# Mutations in an antibody Fv designed against RidA

The target is the enamine deaminase RidA, or possibly one domain of it. Its site combines proline-rich loops, a helical stretch bearing hydrophobic and acidic residues, and neighboring strands.

Target sequence: MTVQHFTPDGMLQPTPYHHVAVGTGAKHVHVSGQIARRADGTPVAPGDLSGQVAQALRNTSVGLTGAGASFADVLRLTFYVTRWSPEKIGDFMAGVESVADEIGLRLPMPPASLIGVDHLFEPDVLVEVEATALLDG

Starting design: VH: QVQLVQSGAEVKKPGSSVKVSCKASGYTFTKYVTHWVRQAPGQGLEWMGEIDLEEDTIDYNQRFKGRVTITADESTSTAYMELSSLRSEDTAVYYCARSKHYYAGLLDIWGQGTLVTVSS VL: DIVMTQTPLSLSVTPGQPASISCRSSQSVLLAWGYYSLHWYLQKPGQSPQLLIYERSRRASGVPDRFSGSGSGTDFTLKISRVEAEDVGVYYCMQYLQNQRTFGQGTKLEIK

Predicted structure:
Amino acid sequence: MTVQHFTPDGMLQPTPYHHVAVGTGAKHVHVSGQIARRADGTPVAPGDLSGQVAQALRNTSVGLTGAGASFADVLRLTFYVTRWSPEKIGDFMAGVESVADEIGLRLPMPPASLIGVDHLFEPDVLVEVEATALLDG
Amino acid sequence: QVQLVQSGAEVKKPGSSVKVSCKASGYTFTKYVTHWVRQAPGQGLEWMGEIDLEEDTIDYNQRFKGRVTITADESTSTAYMELSSLRSEDTAVYYCARSKHYYAGLLDIWGQGTLVTVSS
Amino acid sequence: DIVMTQTPLSLSVTPGQPASISCRSSQSVLLAWGYYSLHWYLQKPGQSPQLLIYERSRRASGVPDRFSGSGSGTDFTLKISRVEAEDVGVYYCMQYLQNQRTFGQGTKLEIK
């Protein structure tokens, strides 16, 4: 057992993510921030937060798989969303749900943060996803 | 398609037990939480408990003080609710309903209901 | 426990007129990331409850746009802009936070 995800009593519930991940292993996997771009650089889902979340997670899945990992091995996800407001949570989660089965992302997600930012590095980019995972030695 | 089908109406005597079944179809049973909610005649809705097979948890409404037992059989995609030590005020329609476990409370699909009548 | 209080408990409306139902929680039902664990159900006569509004303001599939939900903090409102005969039934608000799962008492809507 490499990584466990759980939520101890006394923490806010329910949430779309577990609050705690505990892992034991020798191999650290870091996937760079992923945005809604195809491998050739073509933008995906301009102006569409749900579509961009789905594509950014697909790209994250490609990175994990390339390292021999999956979302079950993830210790932490971080989402950066431009001009975040609470009204966007429905569209954000629709994006997650639309791709979760495809990429093997179990819900509730691994421990996650959502951080509102003013800008990401390209004007059309609405969301960026970082992931860290742990594999057995 | 996506549905919850419950067992039929029952008439029970005070002090006995009843076990209501709820068969899921059209979706992956273990990916959803199954809830039990009851409604006494002319009354509102009362949550009884839930079972989450993916998280391996069962939660109960404390108002039933251990009289309710919720179980499930993954091989048949069926949830069960057993209520023991029946009283006349347990006469109600018993519903099962599902939610996604990260939105536990969003009861998007409901069973047809099972009338349980407790009378001497 | 979180108590959900609905007002009014009964409402009689002339067809075509608006209706408004209030739901007040005894404490905030705000979840992480701005999500409200506040939902509305309609139980039509002789039927199982059905999901109407979720996450405070989002309409469930197939729900007409004359239904809308709003609110913040502890005060939430379901509005029907133009009541039709098919809207008859009992409306329940519901929350699901901190292992507490409670419905409001229900609001019976009737046609005058």
């Amino acid at each position: 057992m490499t990584v466990q995800h759980f939520t101890p009593d006394g923490m806010l519930q329910p949430t779309p993510y577990h609050h705690v991940a505990v892992g034991t292993g020798a191999k650290h996997v870091h996937v760079s921030g992923q945005i809604a771009r195809r491998a050739d650089g073509t933008p995906v889902a301009p102006g569409d937060l749900s579509g961009q979340v789905a594509q950014a997670l697909r790209n994250t899945s490609v990175g994990l798989t390339g390292a021999g990992a999956s979302f079950a091995d993830v210790l932490r996800l971080t989402f950066y969303v431009t001009r975040w407001s609470p009204e966007k949570i429905g569209d954000f989660m629709a994006g997650v749900e639309s791709v979760a089965d495809e990429i093997g992302l179990r819900l509730p997600m691994p421990p996650a943060s959502l951080i509102g930012v003013d800008h990401l590095f390209e004007p059309d980019v609405l969301v960026e996803v970082e992931a860290t995972a742990l594999l057995d030695g | 398609q996506v549905q919850l089908v419950q067992s039929g109406a029952e008439v029970k005597k005070p002090g006995s037990s009843v076990k209501v079944s709820c068969k899921a179809s059209g979706y992956t049973f273990t990916k959803y939480v199954t809830h039990w909610v009851r409604q006494a005649p002319g009354q509102g809705l009362e949550w009884m408990g839930e079972i989450d097979l993916e998280e391996d948890t069962i939660d109960y409404n404390q108002r039933f003080k251990g009289r309710v037992t919720i179980t499930a059989d993954e091989s048949t995609s069926t949830a069960y609710m057993e209520l023991s030590s029946l009283r006349s005020e347990d006469t109600a329609v018993y519903y099962c309903a599902r939610s996604k476990h990260y939105y536990a409370g969003l009861l998007d699909i409901w069973g047809q209901g099972t009338l349980v009548t407790v009378s001497s | 426990d979180i108590v959900m209080t609905q007002t009014p408990l009964s409402l009689s409306v002339t067809p075509g007129q608006p209706a408004s139902i209030s739901c007040r929680s005894s404490q905030s039902v705000l979840l992480a990331w701005g999500y409200y664990s506040l939902h509305w159900y309609l139980q039509k006569p002789g039927q199982s409850p059905q999901l109407l509004i979720y996450e405070r303001s989002r309409r469930a599939s197939g729900v007409p746009d004359r239904f809308s939900g709003s609110g913040s903090g502890t005060d939430f409102t379901l509005k029907i802009s133009r009541v039709e005969a098919e809207d008859v039934g009992v409306y329940y608000c519901m929350q699901y936070l901190q292992n507490q799962r409670t419905f409001g008492q229900g609001t019976k809507l009737e046609i005058k």

All structures and binding outcomes here are computed estimates, presumably reasonable but never measured. Numbering is sequential along each chain. Binder residues are marked HC (heavy chain) or LC (light chain), and unmarked residues belong to RidA.

In the starting model, LC Trp33 nestles among Pro16, Tyr17, Ile89, Phe92, Met109 and the strand from Ala112 to Leu114. HC Tyr102 and HC Tyr103 cover Met93, while salt bridges reach Glu97, Asp101 and Arg106. Each round mutates the best design so far, and only improvements carry forward.

## Round 1: HC glutamate 55 to asparagine, HC alanine 104 to aspartate, LC tryptophan 33 to lysine, LC tyrosine 96 to glutamate

The binder bearing these mutations is predicted to engage RidA far less tightly than the starting design does. No reliable pose emerges. Plausible costs include placing a charge in the hydrophobic surroundings of LC Trp33 and removing the HC Glu55 salt bridge to Arg106.

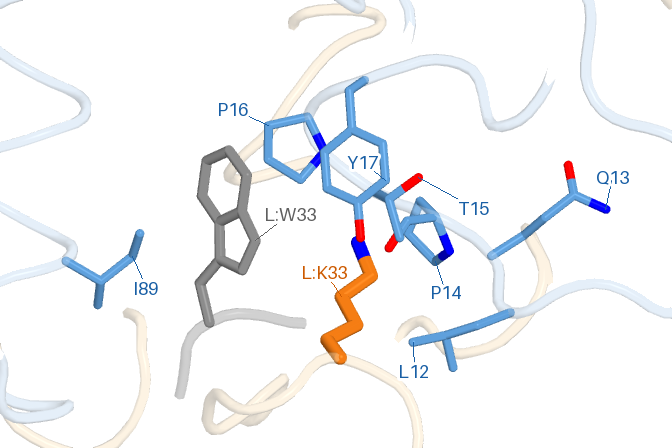
LC tryptophan 33 (old side chain, gray) to lysine (new, orange), overlaid on the earlier pose near RidA Pro16, Tyr17 and Ile89 (blue). Here and below, any dashes link polar atoms that lie close in one sampled model; a bond that most other predictions lack is treated as absent in the text.

## Round 2: HC histidine 101 to tryptophan, LC tryptophan 33 to methionine, LC tyrosine 35 to methionine, LC glutamine 98 to tryptophan

In the model, this mutant looks like a large step backward. Its placement is uncertain. Methionine is hydrophobic but may be too slender to replace the broad ring of LC Trp33, although either new tryptophan could also crowd the interface.

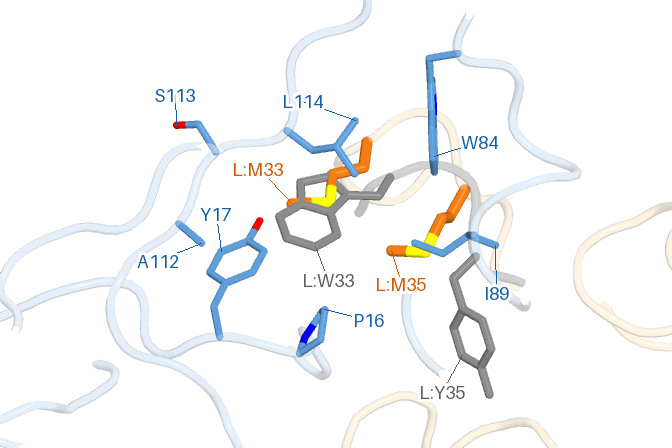
LC tryptophan 33 and LC tyrosine 35 to methionine, with RidA Pro16, Tyr17, Trp84 and Ile89.

## Round 3: HC glutamate 54 to arginine, HC tyrosine 102 to histidine, LC tyrosine 96 to tryptophan, LC asparagine 99 to aspartate

For this set, the predicted binding verdict is unfavorable. HC Tyr102 ordinarily lies against Pro16, Met93 and Leu107 and hydrogen-bonds to Glu97. The smaller histidine may fill that role poorly, but without a dependable pose the cause remains open.

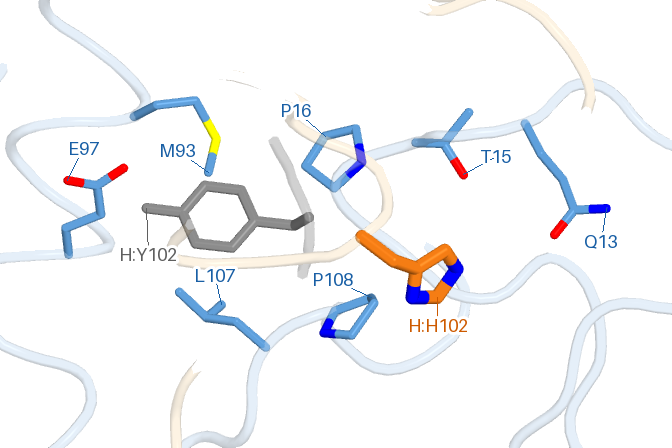
HC tyrosine 102 to histidine, overlaid on the earlier pose near RidA Met93, Glu97 and Leu107.

## Round 4: HC histidine 101 to asparagine, LC arginine 58 to lysine

This variant is expected to bind about as tightly as the best design so far, and is not retained. HC Asn101 preserves histidine's hydrogen bond to the Leu107 backbone and its Pro108 contact, suggesting that a smaller polar group suffices. LC Lys58 keeps the positive charge but only grazes Gly90, where arginine rests.

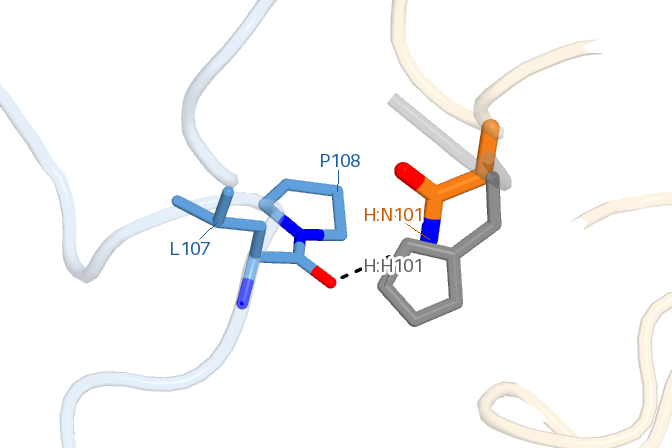
HC histidine 101 to asparagine, with RidA Leu107 and Pro108.

## Round 5: LC tyrosine 35 to isoleucine, LC glutamine 98 to asparagine

The double mutant looks like an improvement in predicted binding, and both mutations carry forward. LC Ile35 adds Pro16 to the existing Ile89 contact, a nonpolar setting suited to a branched hydrocarbon. LC Asn98 retains the backbone hydrogen bond with Gln13. Elsewhere, HC Tyr103 gains Thr15 and Pro16, while HC Lys100 loses its Glu97 salt bridge.

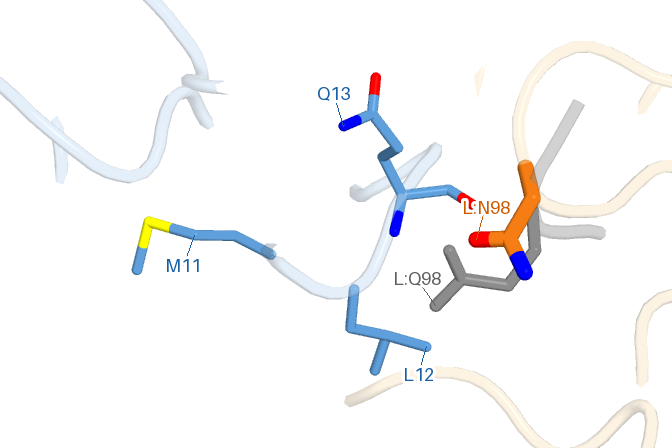
LC glutamine 98 to asparagine, with RidA Met11, Leu12 and Gln13.

## Round 6: HC tyrosine 103 to serine, LC glycine 34 to glutamate

Here the computed verdict is strongly unfavorable. The complex cannot be modelled confidently. Serine probably cannot span Thr15, Pro16 and Met93 as tyrosine does, and replacing the flexible glycine near Pro86 may disturb neighboring LC Trp33.

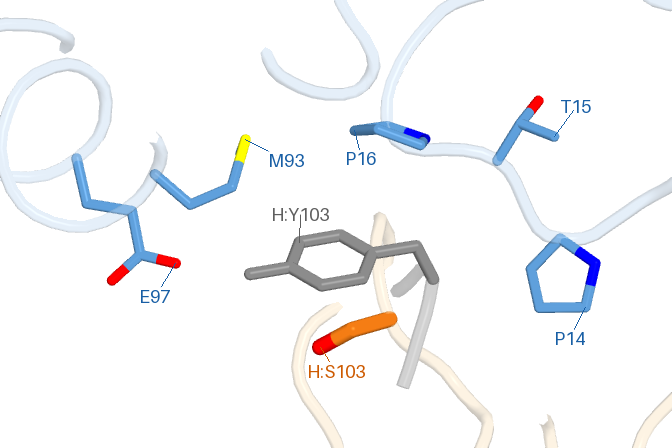
HC tyrosine 103 to serine, with RidA Thr15, Pro16 and Met93.

## Round 7: LC leucine 31 to isoleucine, LC isoleucine 35 to threonine

With these mutations, the binder is predicted to hold RidA less tightly than the best design so far does. LC Ile31 only brushes Leu12 and Pro14, which leucine fits against. The smaller, polar LC Thr35 loses Pro16 and scarcely reaches Ile89, and HC Tyr103 leaves Thr15 and Pro16. Looser hydrophobic packing is the likely cost.

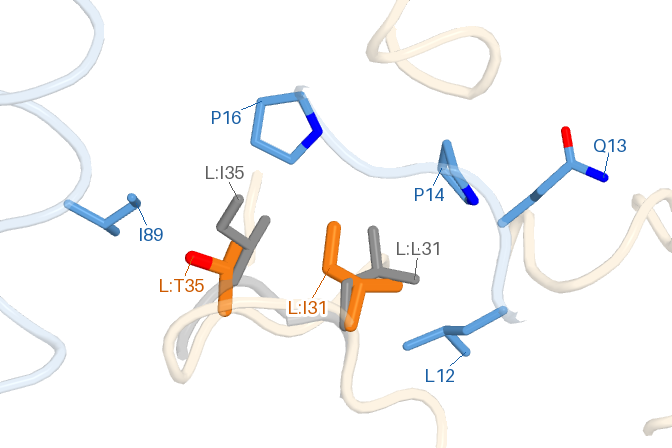
LC leucine 31 to isoleucine and LC isoleucine 35 to threonine, with RidA Leu12, Pro14, Pro16 and Ile89.

## Round 8: LC alanine 32 to proline, LC leucine 97 to isoleucine

As modelled, this mutant looks like a step forward and becomes the best design so far. LC Pro32 trades alanine's Tyr17 contact for Leu12 and Thr15, and may stiffen its loop. LC Ile97 remains peripheral. LC Arg58 gains a salt bridge to Glu97, while HC Glu54 loses its backbone hydrogen bond to Arg106.

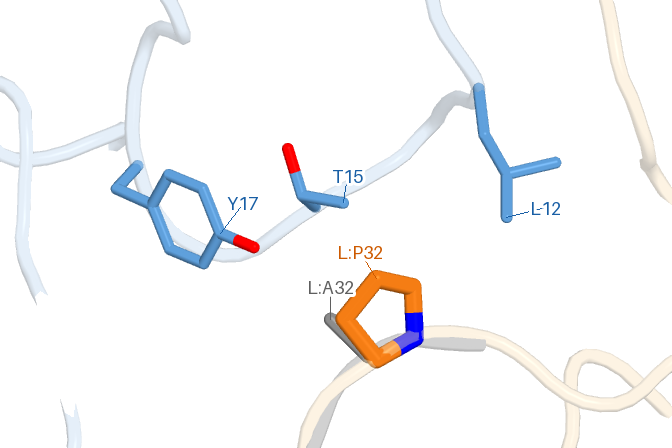
LC alanine 32 to proline, with RidA Leu12, Thr15 and Tyr17.

## Round 9: HC glutamate 54 to lysine, LC arginine 58 to lysine

The predicted verdict on this pair is strongly unfavorable. HC Lys54 exchanges the Arg106 salt bridge for a backbone hydrogen bond, and LC Lys58 gives up the Glu97 bridge, merely skimming Ile89 and Gly90. Losing both charge pairs together may explain the decline.

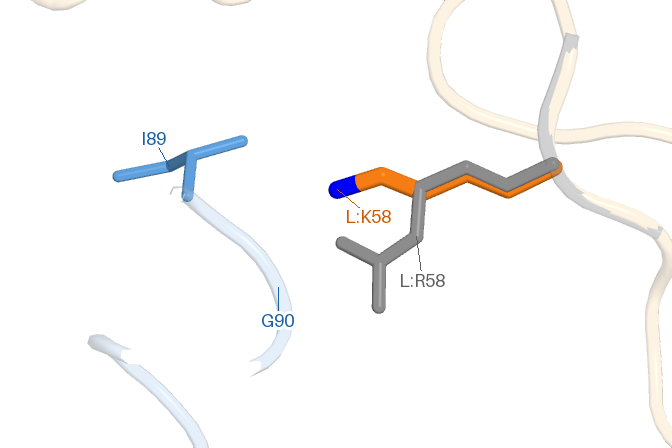
LC arginine 58 to lysine, with the old binder overlaid on the new pose near RidA Ile89 and Gly90.

## Round 10: HC histidine 101 to phenylalanine, LC isoleucine 35 to tyrosine

This binder is expected to engage RidA less tightly than the best design so far does. HC Phe101 settles against Glu97 and Leu107, replacing histidine's faint contacts. However, LC Tyr35 loses Pro16, HC Tyr102 loses Leu107, and the LC Arg58 salt bridge disappears, apparently outweighing that gain.

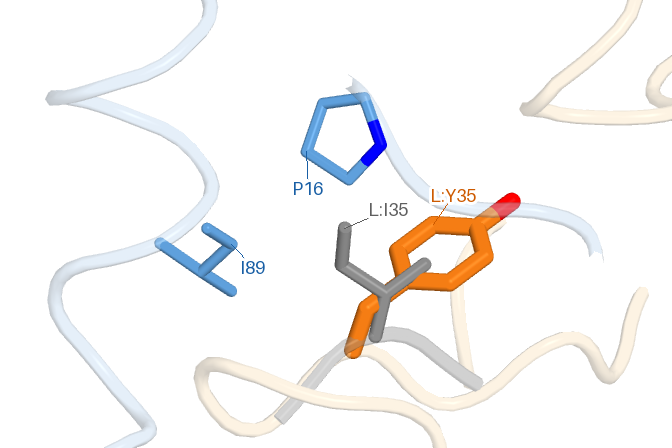
LC isoleucine 35 to tyrosine, with RidA Pro16 and Ile89.

## Round 11: LC isoleucine 35 to valine, LC asparagine 99 to serine

In the prediction, this mutant looks like a step backward. LC Val35, one carbon smaller, keeps Ile89 but misses Pro16, again suggesting that isoleucine's shape matters. LC Ser99 also gives up a marginal Gln13 contact.

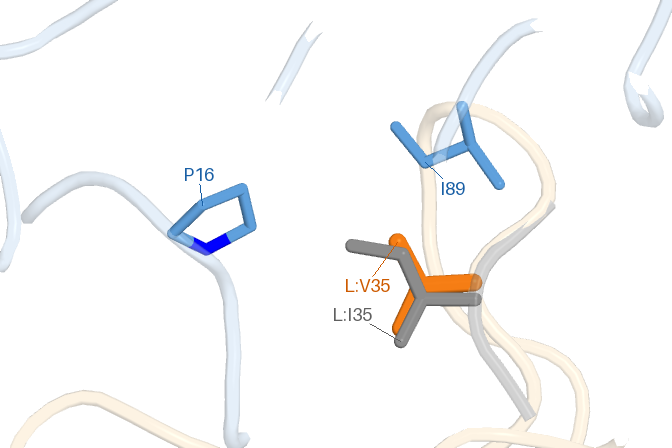
LC isoleucine 35 to valine, with RidA Pro16 and Ile89.

## Round 12: HC glutamate 54 to lysine, LC tyrosine 36 to isoleucine, LC tyrosine 96 to glycine, LC arginine 101 to tyrosine

For this combination, the computed verdict is favorable, and all four mutations carry forward. Their own contacts do not explain why. HC Lys54 replaces a salt bridge with packing against the like-charged Arg106, LC Gly96 largely releases Pro14, and LC positions 36 and 101 lack steady contact before and after.

The benefit may be indirect. HC Lys31 and HC Lys100 regain salt bridges to Asp101 and Glu97, respectively, and HC His101 regains its hydrogen bond to the Leu107 backbone. Meanwhile, HC Tyr103 and LC Arg58 lose polar links to Glu97.

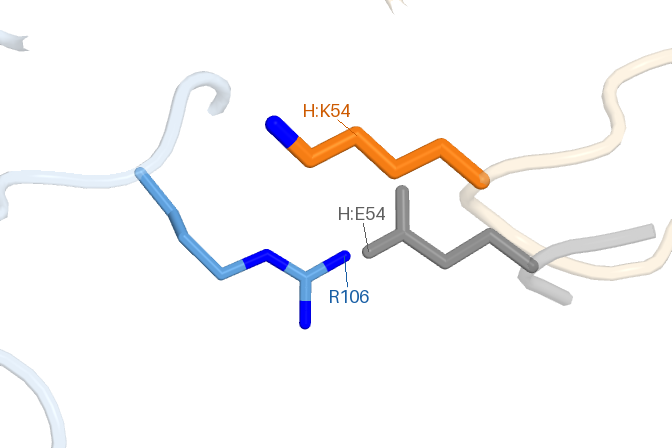
HC glutamate 54 to lysine, with RidA Arg106.

## Round 13: HC tyrosine 102 to phenylalanine, LC leucine 31 to tyrosine, LC proline 32 to aspartate, LC glutamate 55 to methionine

The resulting binder is predicted to engage RidA far less tightly than the best design so far does. HC Phe102 stays well packed but lacks the hydroxyl that bonds to Glu97. LC Tyr31 loses Pro14, LC Asp32 leaves Leu12 and Thr15 to hydrogen-bond with Tyr17, and HC His101 loses its hold on Leu107 and Pro108. Gains, including LC Met55 against Ile89 and an LC Arg56 salt bridge to Glu87, appear insufficient.

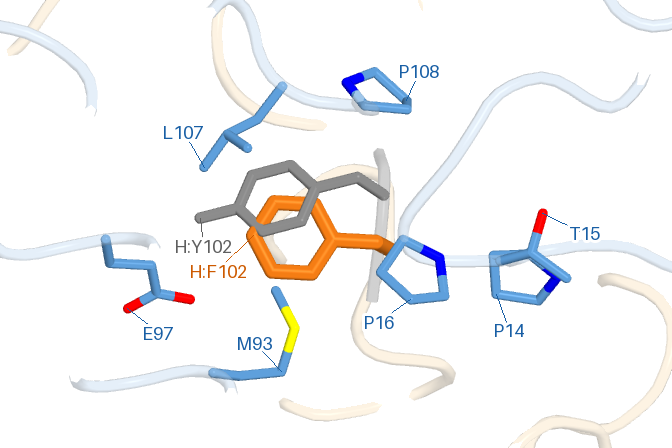
HC tyrosine 102 to phenylalanine, with RidA Pro16, Met93, Glu97 and Leu107.

## Round 14: HC alanine 104 to isoleucine, LC asparagine 98 to leucine

This mutant looks like a large setback in modelled binding. LC Leu98 keeps the backbone pairing with Gln13 but loses asparagine's side-chain hydrogen bond to that backbone and its Leu12 contact, a plausible penalty. HC Ile104 adds bulk yet, like alanine, only grazes Pro14.

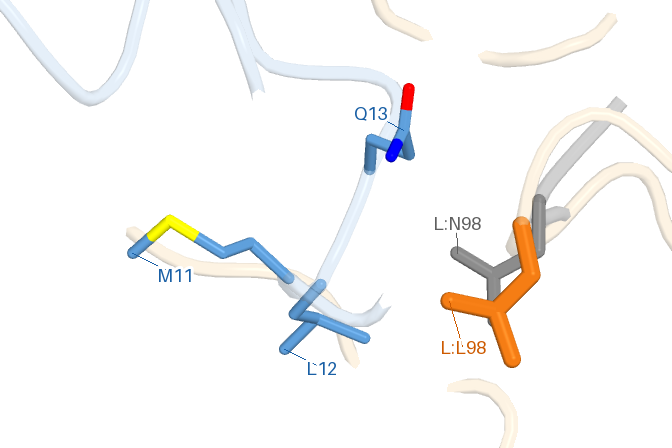
LC asparagine 98 to leucine, with RidA Met11, Leu12 and Gln13.

## The final design and what the predictions favor

The round 12 design is best overall and is predicted to bind far better than the start. It combines HC Lys54 with LC Pro32, LC Ile35, LC Ile36, LC Gly96, LC Ile97, LC Asn98 and LC Tyr101.

Final design: VH: QVQLVQSGAEVKKPGSSVKVSCKASGYTFTKYVTHWVRQAPGQGLEWMGEIDLKEDTIDYNQRFKGRVTITADESTSTAYMELSSLRSEDTAVYYCARSKHYYAGLLDIWGQGTLVTVSS VL: DIVMTQTPLSLSVTPGQPASISCRSSQSVLLPWGIISLHWYLQKPGQSPQLLIYERSRRASGVPDRFSGSGSGTDFTLKISRVEAEDVGVYYCMQGINNQYTFGQGTKLEIK

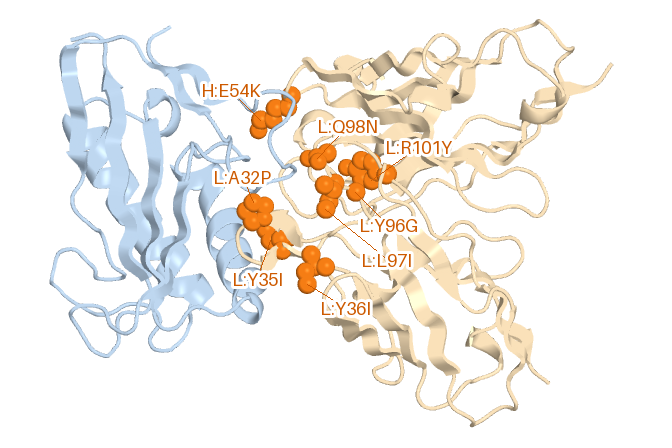
The final complex, with RidA pale blue, the binder pale orange and side chains that differ from the start as orange spheres.

Because no mutation is tested alone, individual preferences are inferences. The predictions favor a large aromatic at LC 33 for RidA's hydrophobic patch, isoleucine at LC 35 to span Pro16 and Ile89, and nonpolar LC Leu31 and LC Pro32 against the Leu12 loop. A short amide at LC 98 suits the Gln13 backbone.

On the heavy chain, they favor tyrosines at HC 102 and HC 103 over Met93, the former also bonding to Glu97, and a hydrogen-bonding side chain at HC 101. HC Lys31, HC Glu55 and HC Lys100 complement Asp101, Arg106 and Glu97, respectively, whereas lysine at HC 54 appears in both a gain and a loss. The predictions disfavor combinations that shrink the central aromatics, put charges at LC 32 to 34, replace LC Ile35, or strip the hydrogen-bonding groups from HC Tyr102 or LC Asn98.